Engineer: The target is exosome complex component RRP4-like, from Euteleostomi, possibly a single domain of it.

Target sequence: MGSIPADCTKSGTMQCKLCQGVLVVVSPSLVKRQKSHFHNLPCGASIILGNNGYVWLYPTPDQQDEEAGGCHFTSLEPVSRSDREVISRLRNCLLALAAHMVLLYDTSVIYCYESSLSHQIKDILKPEVMEEIALETRLRLVQQ

Starting minibinder: QNYEGYLKIILVKMGKDKYKIGIISPEKAGTRFVDVSKKEAKKIVKKYKKKNEKVYVIEIIFN

Modelled complex:
Amino acid sequence: MGSIPADCTKSGTMQCKLCQGVLVVVSPSLVKRQKSHFHNLPCGASIILGNNGYVWLYPTPDQQDEEAGGCHFTSLEPVSRSDREVISRLRNCLLALAAHMVLLYDTSVIYCYESSLSHQIKDILKPEVMEEIALETRLRLVQQ
Amino acid sequence: QNYEGYLKIILVKMGKDKYKIGIISPEKAGTRFVDVSKKEAKKIVKKYKKKNEKVYVIEIIFN
Repeated sequence: MGSIPADCTKSGTMQCKLCQGVLVVVSPSLVKRQKSHFHNLPCGASIILGNNGYVWLYPTPDQQDEEAGGCHFTSLEPVSRSDREVISRLRNCLLALAAHMVLLYDTSVIYCYESSLSHQIKDILKPEVMEEIALETRLRLVQQ
Repeated sequence: QNYEGYLKIILVKMGKDKYKIGIISPEKAGTRFVDVSKKEAKKIVKKYKKKNEKVYVIEIIFN
């Protein structure tokens, strides 16, 4: 039951409380050391990978002014259903990678996300699916 | 996790005196990050904790 955004659907304030972004905490040893810790992923979400194991997922801002580089968001606009689904899928992918000791960085995260697309978001948390998408990710990482 | 309904402060330590801070409130969508010094970050966190009963600070560290 721990992944429920039930309160997100309760009052119509869901986008403001639970769907703006998600914290995932992993072992610091699983976060690959890189020069950049902010990544805009091609799936439409962004990720902050902290070396202390704190990982923040949020929808990528869509304003072009952000070419100056910072994190940015449009205030008071609701998070789209598409954005919420991408964030939820990524969160589950991070849990799968962490459970199978796959190092976390922009490449491993997006590879796992792509492998997960053949599964429903809720099914990703099933042990057999977690194992499958983590293995596929590991194999792709070796090929690169 | 019992931080439902909390105002969340994402504090990203970029370096010794270089932080990014983002405030996530129940009334707003998205996450906004502003570049701040360590002193400014502490002042902002203190301000929100004084004004709000339920504040959760999430610290992300790069070093």

Analyst: Every structure and binding outcome here comes from computation, not measurement.

Engineer: The first trial makes Ile10Phe, Ile58Leu and Ile60Tyr in the binder's strands. Ile10 rests on target Trp56, Ile58 on target Leu23 and Trp56, and Ile60 on target Ile48. Is the variant predicted to bind worse than the start?

Analyst: Yes, worse, so the start stays. No reliable pose emerges. The aromatic rings may crowd the interface, but no single substitution can be blamed.

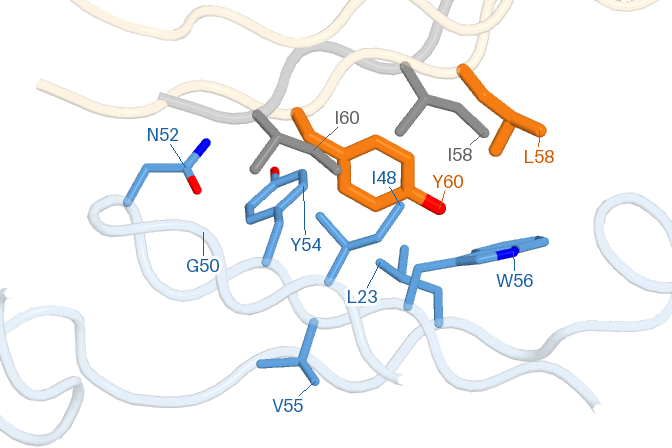
Ile60Tyr and Ile58Leu near target Leu23, Ile48 and Trp56, with old side chains gray, new ones orange and target residues blue. Each close-up shows one of several predicted models, with close polar atoms joined by dashes; some don't hold up in repeat predictions, and the text doesn't count them.

Engineer: Next come Ile24Ser and Gly30Tyr. Strand residue Ile24 lies against target Gln20 and Trp56, while loop residue Gly30 grazes that glutamine. Should I expect binding to change?

Analyst: Yes, for the better in the prediction, and both carry forward. In a shifted pose, Ser24 makes a backbone hydrogen bond to target Gln20 and still meets Trp56. Tyr30 reaches target Pro61, and binder Arg32 bonds to target Asp62's backbone. A small polar residue may suit the glutamine, though either substitution could be responsible.

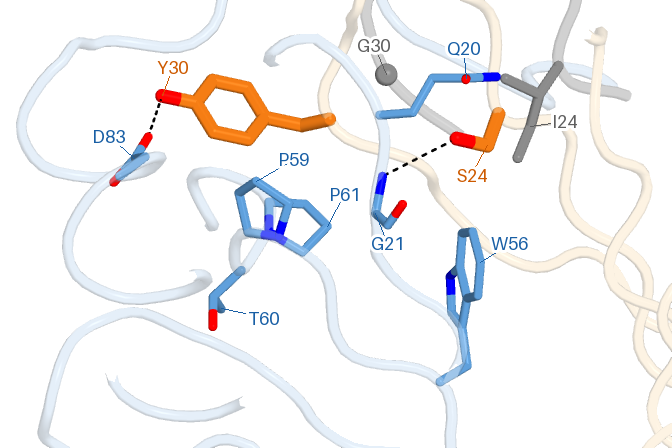
Gly30Tyr and Ile24Ser with target Gln20, Trp56 and Pro61.

Engineer: Now Gly5Ser and Ile61Asn. Gly5 brushes target Gln20. Ile61 hydrogen-bonds through its backbone to target Asn51 and Asn52, and leans on the latter. Which is predicted to bind more tightly, this variant or the best design so far?

Analyst: The variant, so both are kept. Asn61 preserves those contacts, and Ser5 has no stable partner. The pose moves, binder Asn63 gains a backbone bond to target Arg33, and binder Arg32 loses its bond. These contacts don't clearly explain the gain.

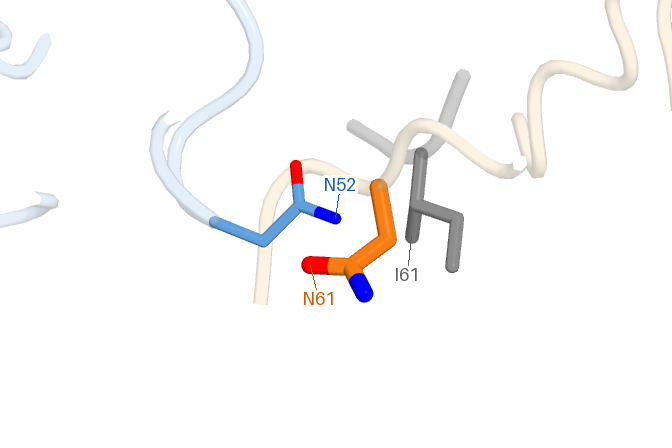
Ile61Asn beside target Asn52.

Engineer: What about Ala29Pro, Asn61Ile and Phe62Ala? Ala29 sits on target Leu18, and Asn61 holds target Asn51 and Asn52. Phe62 covers target His37, Phe38, Ile48 and Gly50, with a backbone bond to Asn51. Is predicted binding worse?

Analyst: No, it is better, and all are adopted. Pro29 skims target Cys19, Ile61 keeps the same bonds, and Ala62 packs only against target His37. As the pose adjusts, binder Val12 reaches target Ile48 and binder Asn63 bonds to target Asn51. Removing the ring may let the sheet settle differently.

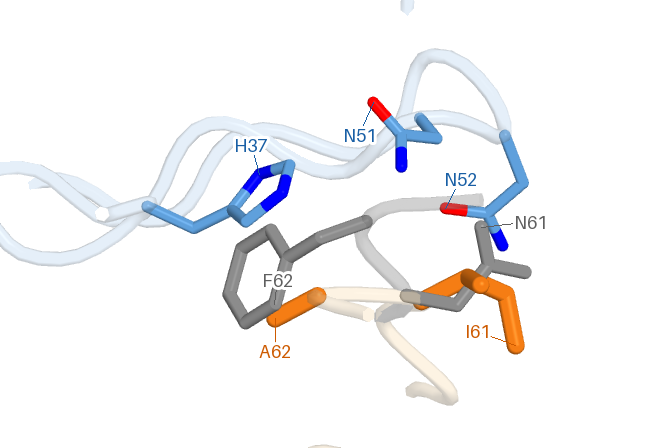
Phe62Ala and Asn61Ile with target His37, Asn51 and Asn52, the old binder overlaid on the new pose.

Engineer: Then Ser5Gly, Tyr30Gly and Tyr56Phe. Neither Ser5 nor Tyr30 now has a steady contact, and binder Tyr56 rests on target Leu23. Would you expect binding to change?

Analyst: The prediction improves, making this the best design so far. Phe56 stays on target Leu23, plausibly a better match without the hydroxyl, although it isn't tested alone. The glycines contribute little contact. Binder Ser24 adds a bond to target Gln20's backbone, and binder Thr31 meets target Tyr58.

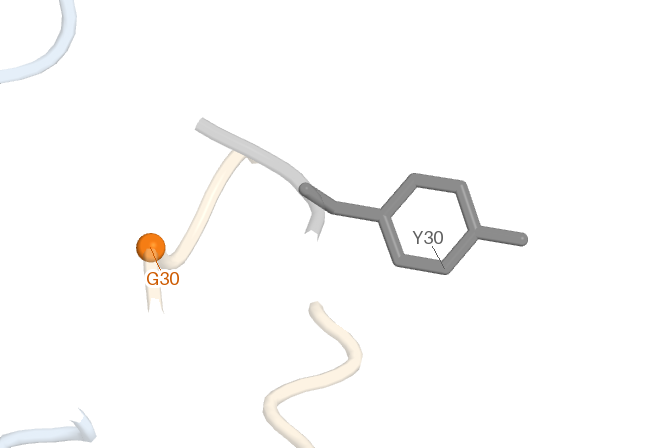
Tyr30Gly, the old binder overlaid on the new pose, with no target residue close enough to draw.

Engineer: Take Ile10Glu and Val12Phe, in the first strand. Ile10 contacts target Trp56, and Val12 target Phe38 and Ile48. Which design does the model favor?

Analyst: The best design so far, by a wide margin. The variant has no dependable pose. Burying a charge or wedging a ring into this hydrophobic patch could each be costly.

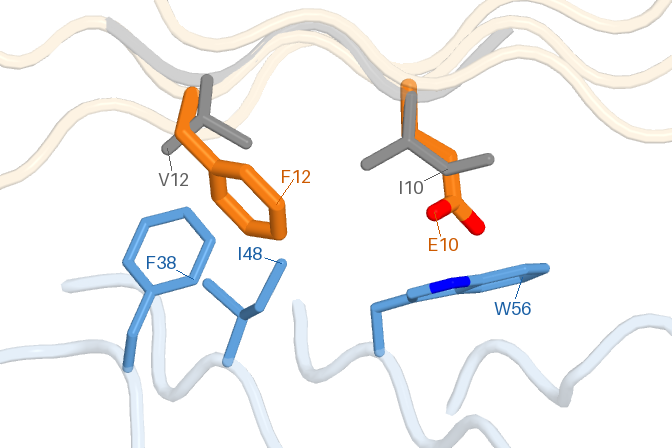
Val12Phe and Ile10Glu placed on the earlier pose, near target Phe38, Ile48 and Trp56.

Engineer: Next are Lys8Phe, Arg32Lys and Glu53Lys. Lys8 hydrogen-bonds to target Gln20 and lies along Trp56. Arg32 touches target Pro61 and bonds to Asp62's backbone, while Glu53 has no steady partner. Is the variant predicted to be worse?

Analyst: Yes, far worse, and it is dropped. The pose shifts, Phe8 moves to target Leu18, Lys32 grazes target Glu66, and Lys53 stays unengaged. Binder Tyr6 and Ser24 lose bonds to target Gln20. A phenyl ring cannot replace lysine's hydrogen bond, which may unsettle that network.

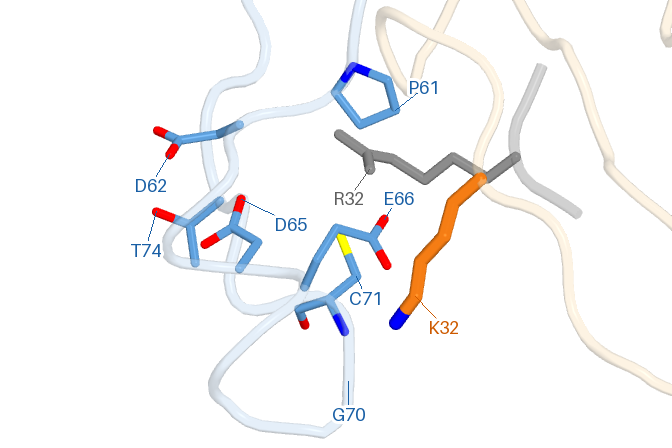
Arg32Lys near target Pro61, Asp62 and Glu66.

Engineer: Consider Phe33Tyr and Ile58Arg. Loop residue Phe33 nestles among target Phe38, Ile48 and Tyr58, and Ile58 covers target Leu23 and Trp56. Should I expect binding to stay intact?

Analyst: No, it is predicted to be much weaker, so neither is kept. The binder docks differently, with Tyr33 on target Pro5 and Arg58 on target Leu23 and Tyr54. Both add polarity to hydrophobic contacts, a likely cost.

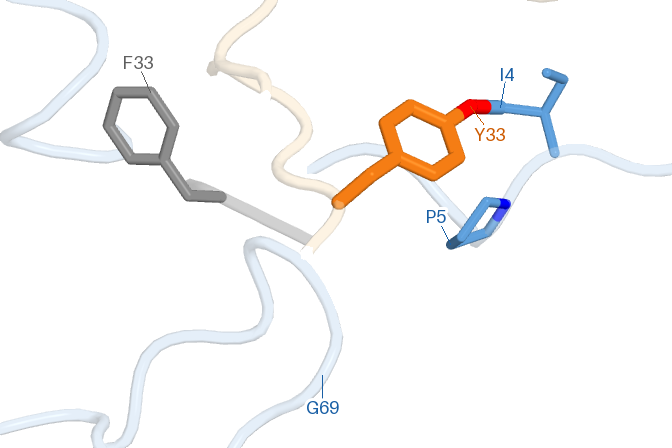
Phe33Tyr near target Ile4 and Pro5, the old binder overlaid on the new pose.

Engineer: Now Lys20Leu, Pro29Tyr and Ile61Leu. Binder Lys20 lies on target Phe38, Pro29 on target Cys16 and Gln20, and Ile61 holds target Asn51 and Asn52. Which design is predicted to bind more tightly?

Analyst: The best design so far, by a lot. Both leucines retain their predecessors' contacts, but Tyr29 goes to target Glu77. In the shifted pose, binder Tyr6, Lys8 and Ser24 lose bonds to target Gln20, though binder Lys28 gains one. Proline may have been shaping that loop.

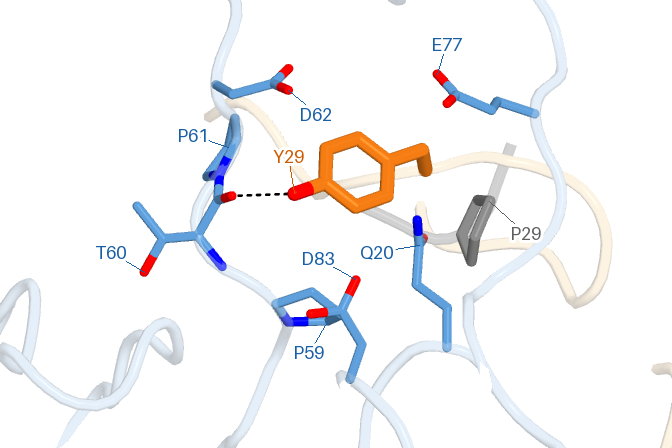
Pro29Tyr near target Gln20 and Glu77, the old binder overlaid on the new pose.

Engineer: How about Glu4Gln, Met14His and Arg32Phe? Glu4 brushes target Lys17, Met14 rests on target Phe38, and Arg32 engages target Pro61 and Asp62. Is the prediction worse?

Analyst: Yes, so they are set aside. Gln4 has no steady contact, and His14 keeps target Phe38. Phe32 finds target Cys16 and Leu18, with a backbone bond to His72. That may pull the binder out of place, since its Tyr6 and Lys8 let go of target Gln20.

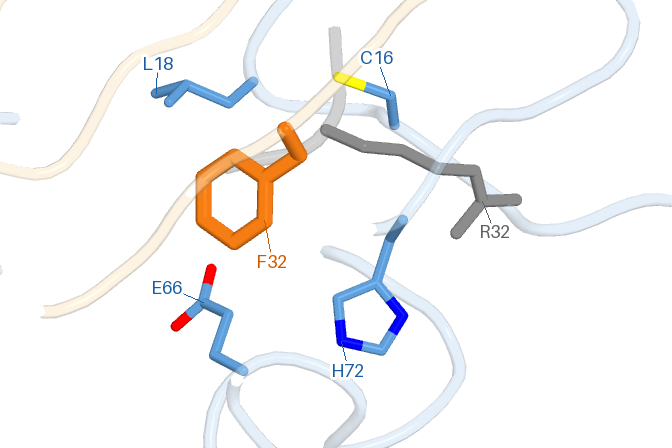
Arg32Phe with target Cys16, Leu18 and His72, the old binder overlaid on the new pose.

Engineer: Then Glu4Ile, Met14Asn and Glu27Arg. The glutamates only graze target Lys17 and Cys16 respectively, and Met14 contacts target Phe38. Would you expect a change?

Analyst: A large predicted loss, so none stays. Ile4 and Arg27 find no lasting partner, and Asn14 hardly reaches target Phe38. The pose shifts and bonds to target Gln20 break. Asparagine may be too short and polar to cover the ring.

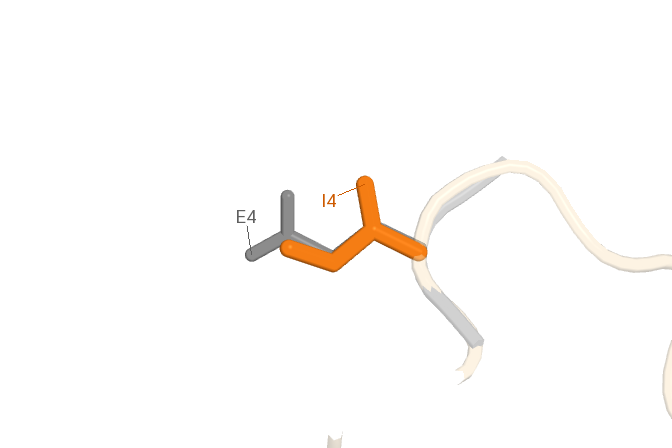
Glu4Ile, the old binder overlaid on the new pose, with no target residue within drawing range.

Engineer: Next, Gly5Ser, Lys20Tyr and Glu27Met. Gly5 skims target Gln20, binder Lys20 lies on target Phe38, and Glu27 skims target Cys16. Which design comes out ahead?

Analyst: The best design so far is predicted to bind much better. No new residue holds a contact, and the displaced binder loses bonds to target Gln20. Ser5 appeared in an earlier improvement, so suspicion leans toward the other substitutions.

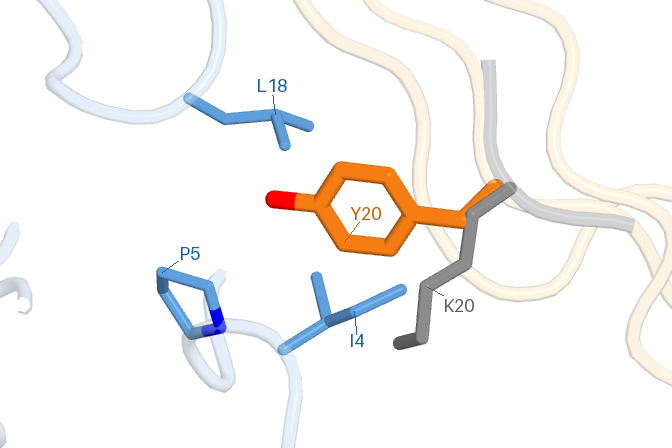
Lys20Tyr near target Ile4, Pro5 and Leu18, the old binder overlaid on the new pose.

Engineer: Take Lys8Glu, Lys28His and Ala62Ser. Lys8 engages target Gln20 and Trp56, Lys28 brushes target Thr74, and Ala62 sits on target His37. Is predicted binding worse?

Analyst: Yes, far worse, and they are discarded. Glu8 keeps target Trp56 but not the hydrogen bond, while His28 and Ser62 make only glancing contacts. The pose moves, and binder Tyr6 and Ser24 also release target Gln20. The shorter, oppositely charged glutamate may be unable to support that network.

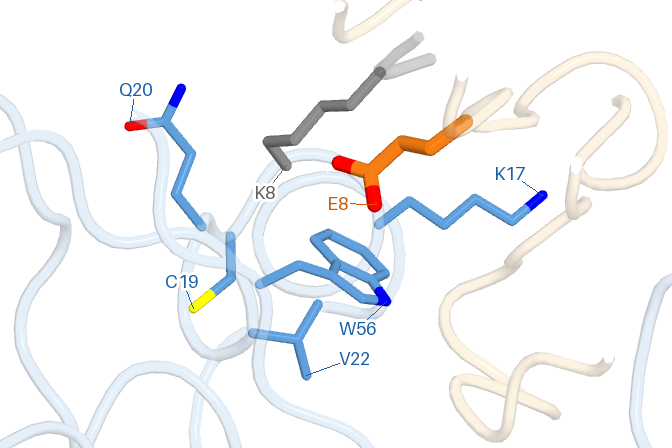
Lys8Glu near target Gln20 and Trp56.

Engineer: Now Ser25Gly and Phe33Glu. Ser25 lightly touches target Cys16 and Gln20, and Phe33 sits among target Phe38, Ile48 and Tyr58. Should I expect binding to hold?

Analyst: No, the prediction worsens, so neither is kept. The binder takes another pose, with Gly25 unengaged and Glu33 on target Leu18. A carboxylate probably suits the ring's hydrophobic site poorly.

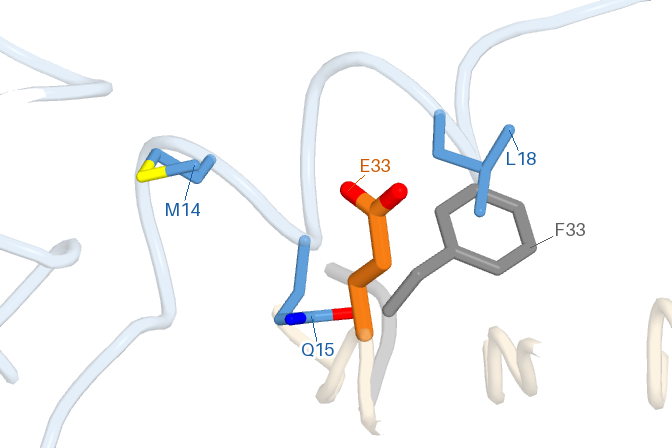
Phe33Glu near target Met14, Gln15 and Leu18, the old binder overlaid on the new pose.

Engineer: And Arg32Asn with Phe33Leu? Arg32 meets target Pro61 and Asp62, and Phe33 occupies that same hydrophobic site. Which design is predicted to bind more tightly?

Analyst: The best design so far. Asn32 skims target His72, Phe73 and Thr74, and Leu33 moves to target Leu18. The pose shifts, breaking bonds to target Gln20. Hydrophobicity alone may not be enough at position 33, though the asparagine confounds this.

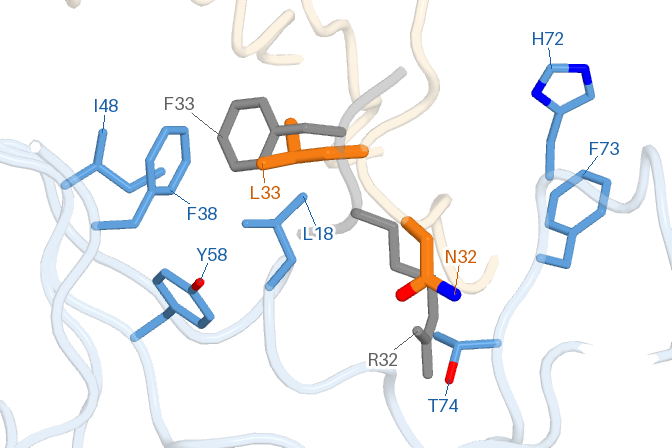
Arg32Asn and Phe33Leu with target Leu18, Phe38, Ile48 and Tyr58.

Engineer: Consider Tyr6His and Ile61Ala. Tyr6 bonds to target Gln20, and Ile61 to target Asn51 and Asn52, all through the binder's backbone. Is the variant predicted to be worse?

Analyst: Yes, by a wide margin, and it is dropped. His6 loses contact, Ala61 only grazes target Asn51, and the shifted binder's Lys8 leaves target Gln20 and Trp56. Isoleucine, asparagine and leucine all kept position 61's bonds, so some side-chain bulk may help seat the backbone.

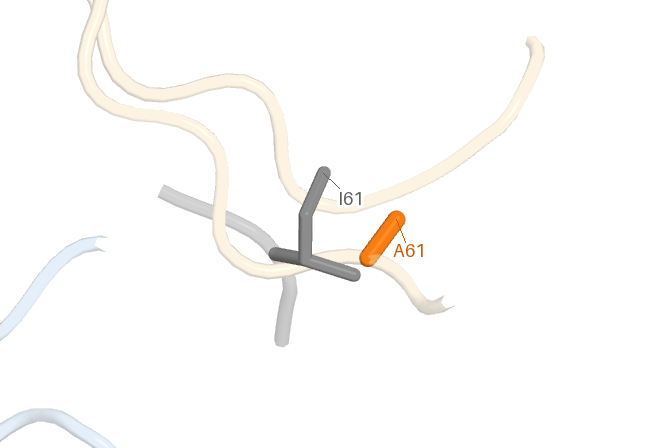
Ile61Ala, the old binder overlaid on the new pose, with no target residue near enough to show.

Engineer: Next is Arg32Lys alone. Arg32 lies on target Pro61 and bonds to Asp62's backbone. Should I expect a change?

Analyst: Yes, a predicted improvement, and it is kept. Lys32 retains target Pro61 without the hydrogen bond. Binder Ser24 trades its bond to target Gln20's backbone for one to the side chain, and binder Pro29 reaches target Leu18. The slimmer lysine may let the loop settle. This also points to Lys8Phe or Glu53Lys as the cause of the earlier loss.

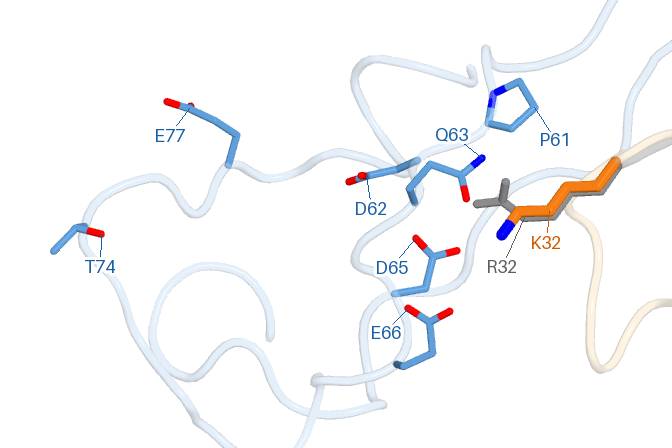
Arg32Lys beside target Pro61, Asp62 and Asp65.

Engineer: Then Lys8Met, Ile10Val and Pro29Gln. Lys8 bonds to target Gln20 and, like Ile10, contacts target Trp56. Pro29 covers target Leu18, Cys19 and Gln20. Which design does the model favor?

Analyst: The best design so far, strongly. Met8 and Val10 still meet target Trp56, but Gln29 has only faint contacts. The pose shifts, and binder Ser24 releases target Gln20. Losing lysine's amine or proline's rigidity could explain it.

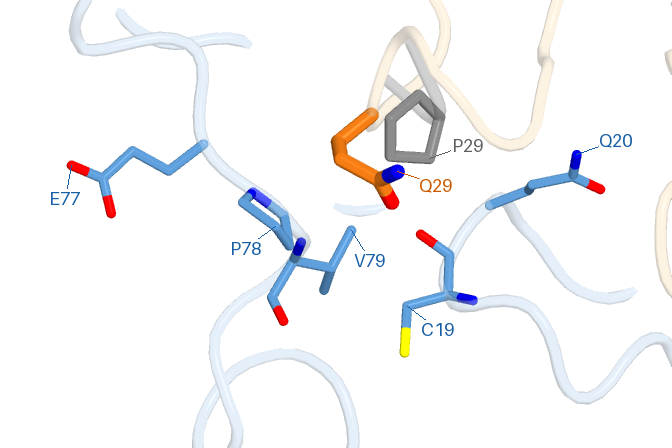
Pro29Gln near target Cys19 and Gln20, the old binder overlaid on the new pose.

Engineer: Now Lys8Phe, Val12Ile and Ser25Asn. Lys8 engages target Gln20 and Trp56, Val12 target Phe38 and Ile48, and Ser25 brushes target Gln20. Is predicted binding worse?

Analyst: Yes, far worse, with no trustworthy pose, so none is adopted. Every variant replacing Lys8 does badly, suggesting its bond matters, although it never changes alone.

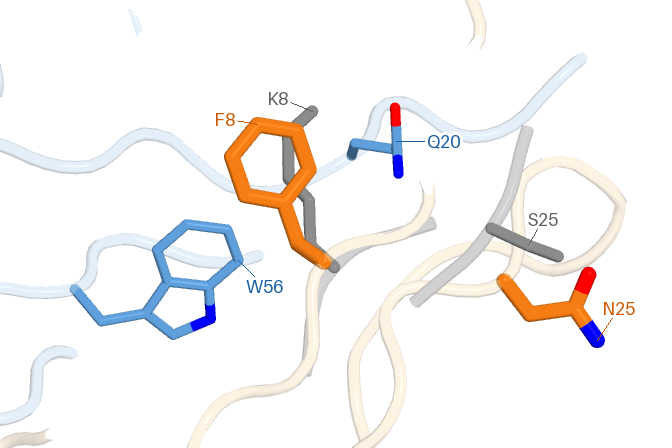
Lys8Phe and Ser25Asn placed on the earlier pose, near target Gln20 and Trp56.

Engineer: Which design is best overall?

Analyst: The one carrying Ile24Ser, Ala29Pro, Arg32Lys, Tyr56Phe and Phe62Ala. It is predicted to bind far better than the start, with a confidently modelled interface.

Its sequence: QNYEGYLKIILVKMGKDKYKIGISSPEKPGTKFVDVSKKEAKKIVKKYKKKNEKVFVIEIIAN

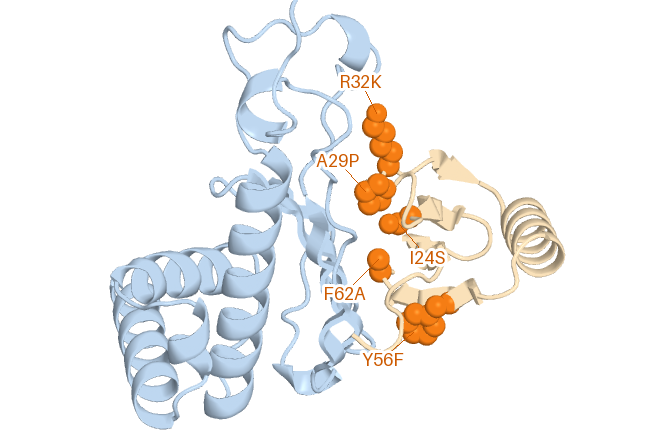
The whole final complex, target pale blue and binder pale orange, with side chains that differ from the start as orange spheres.

Engineer: What does this target want from a binder?

Analyst: The predictions favor hydrophobic cover for the target's Leu23, Phe38, Ile48, Trp56 and Tyr58. The binder supplies it with branched side chains at 10, 12, 58 and 60, methionine at 14, and phenylalanines at 33 and 56.

They also favor hydrogen bonds to target Gln20 from binder Lys8, Ser24 and the Tyr6 backbone, with a proline alongside at 29. Binder Lys32 suits target Pro61, and a small residue at 62 is enough against target His37. The binder's last strand should keep its backbone bonds to target Asn51 and Asn52, with something larger than alanine at 61.

The predictions disfavor charges or extra rings in the hydrophobic patch, replacing binder Lys8 or Phe33, and changes that loosen the hold on target Gln20. Only Arg32Lys is tested alone, so the other preferences are inferred from combinations.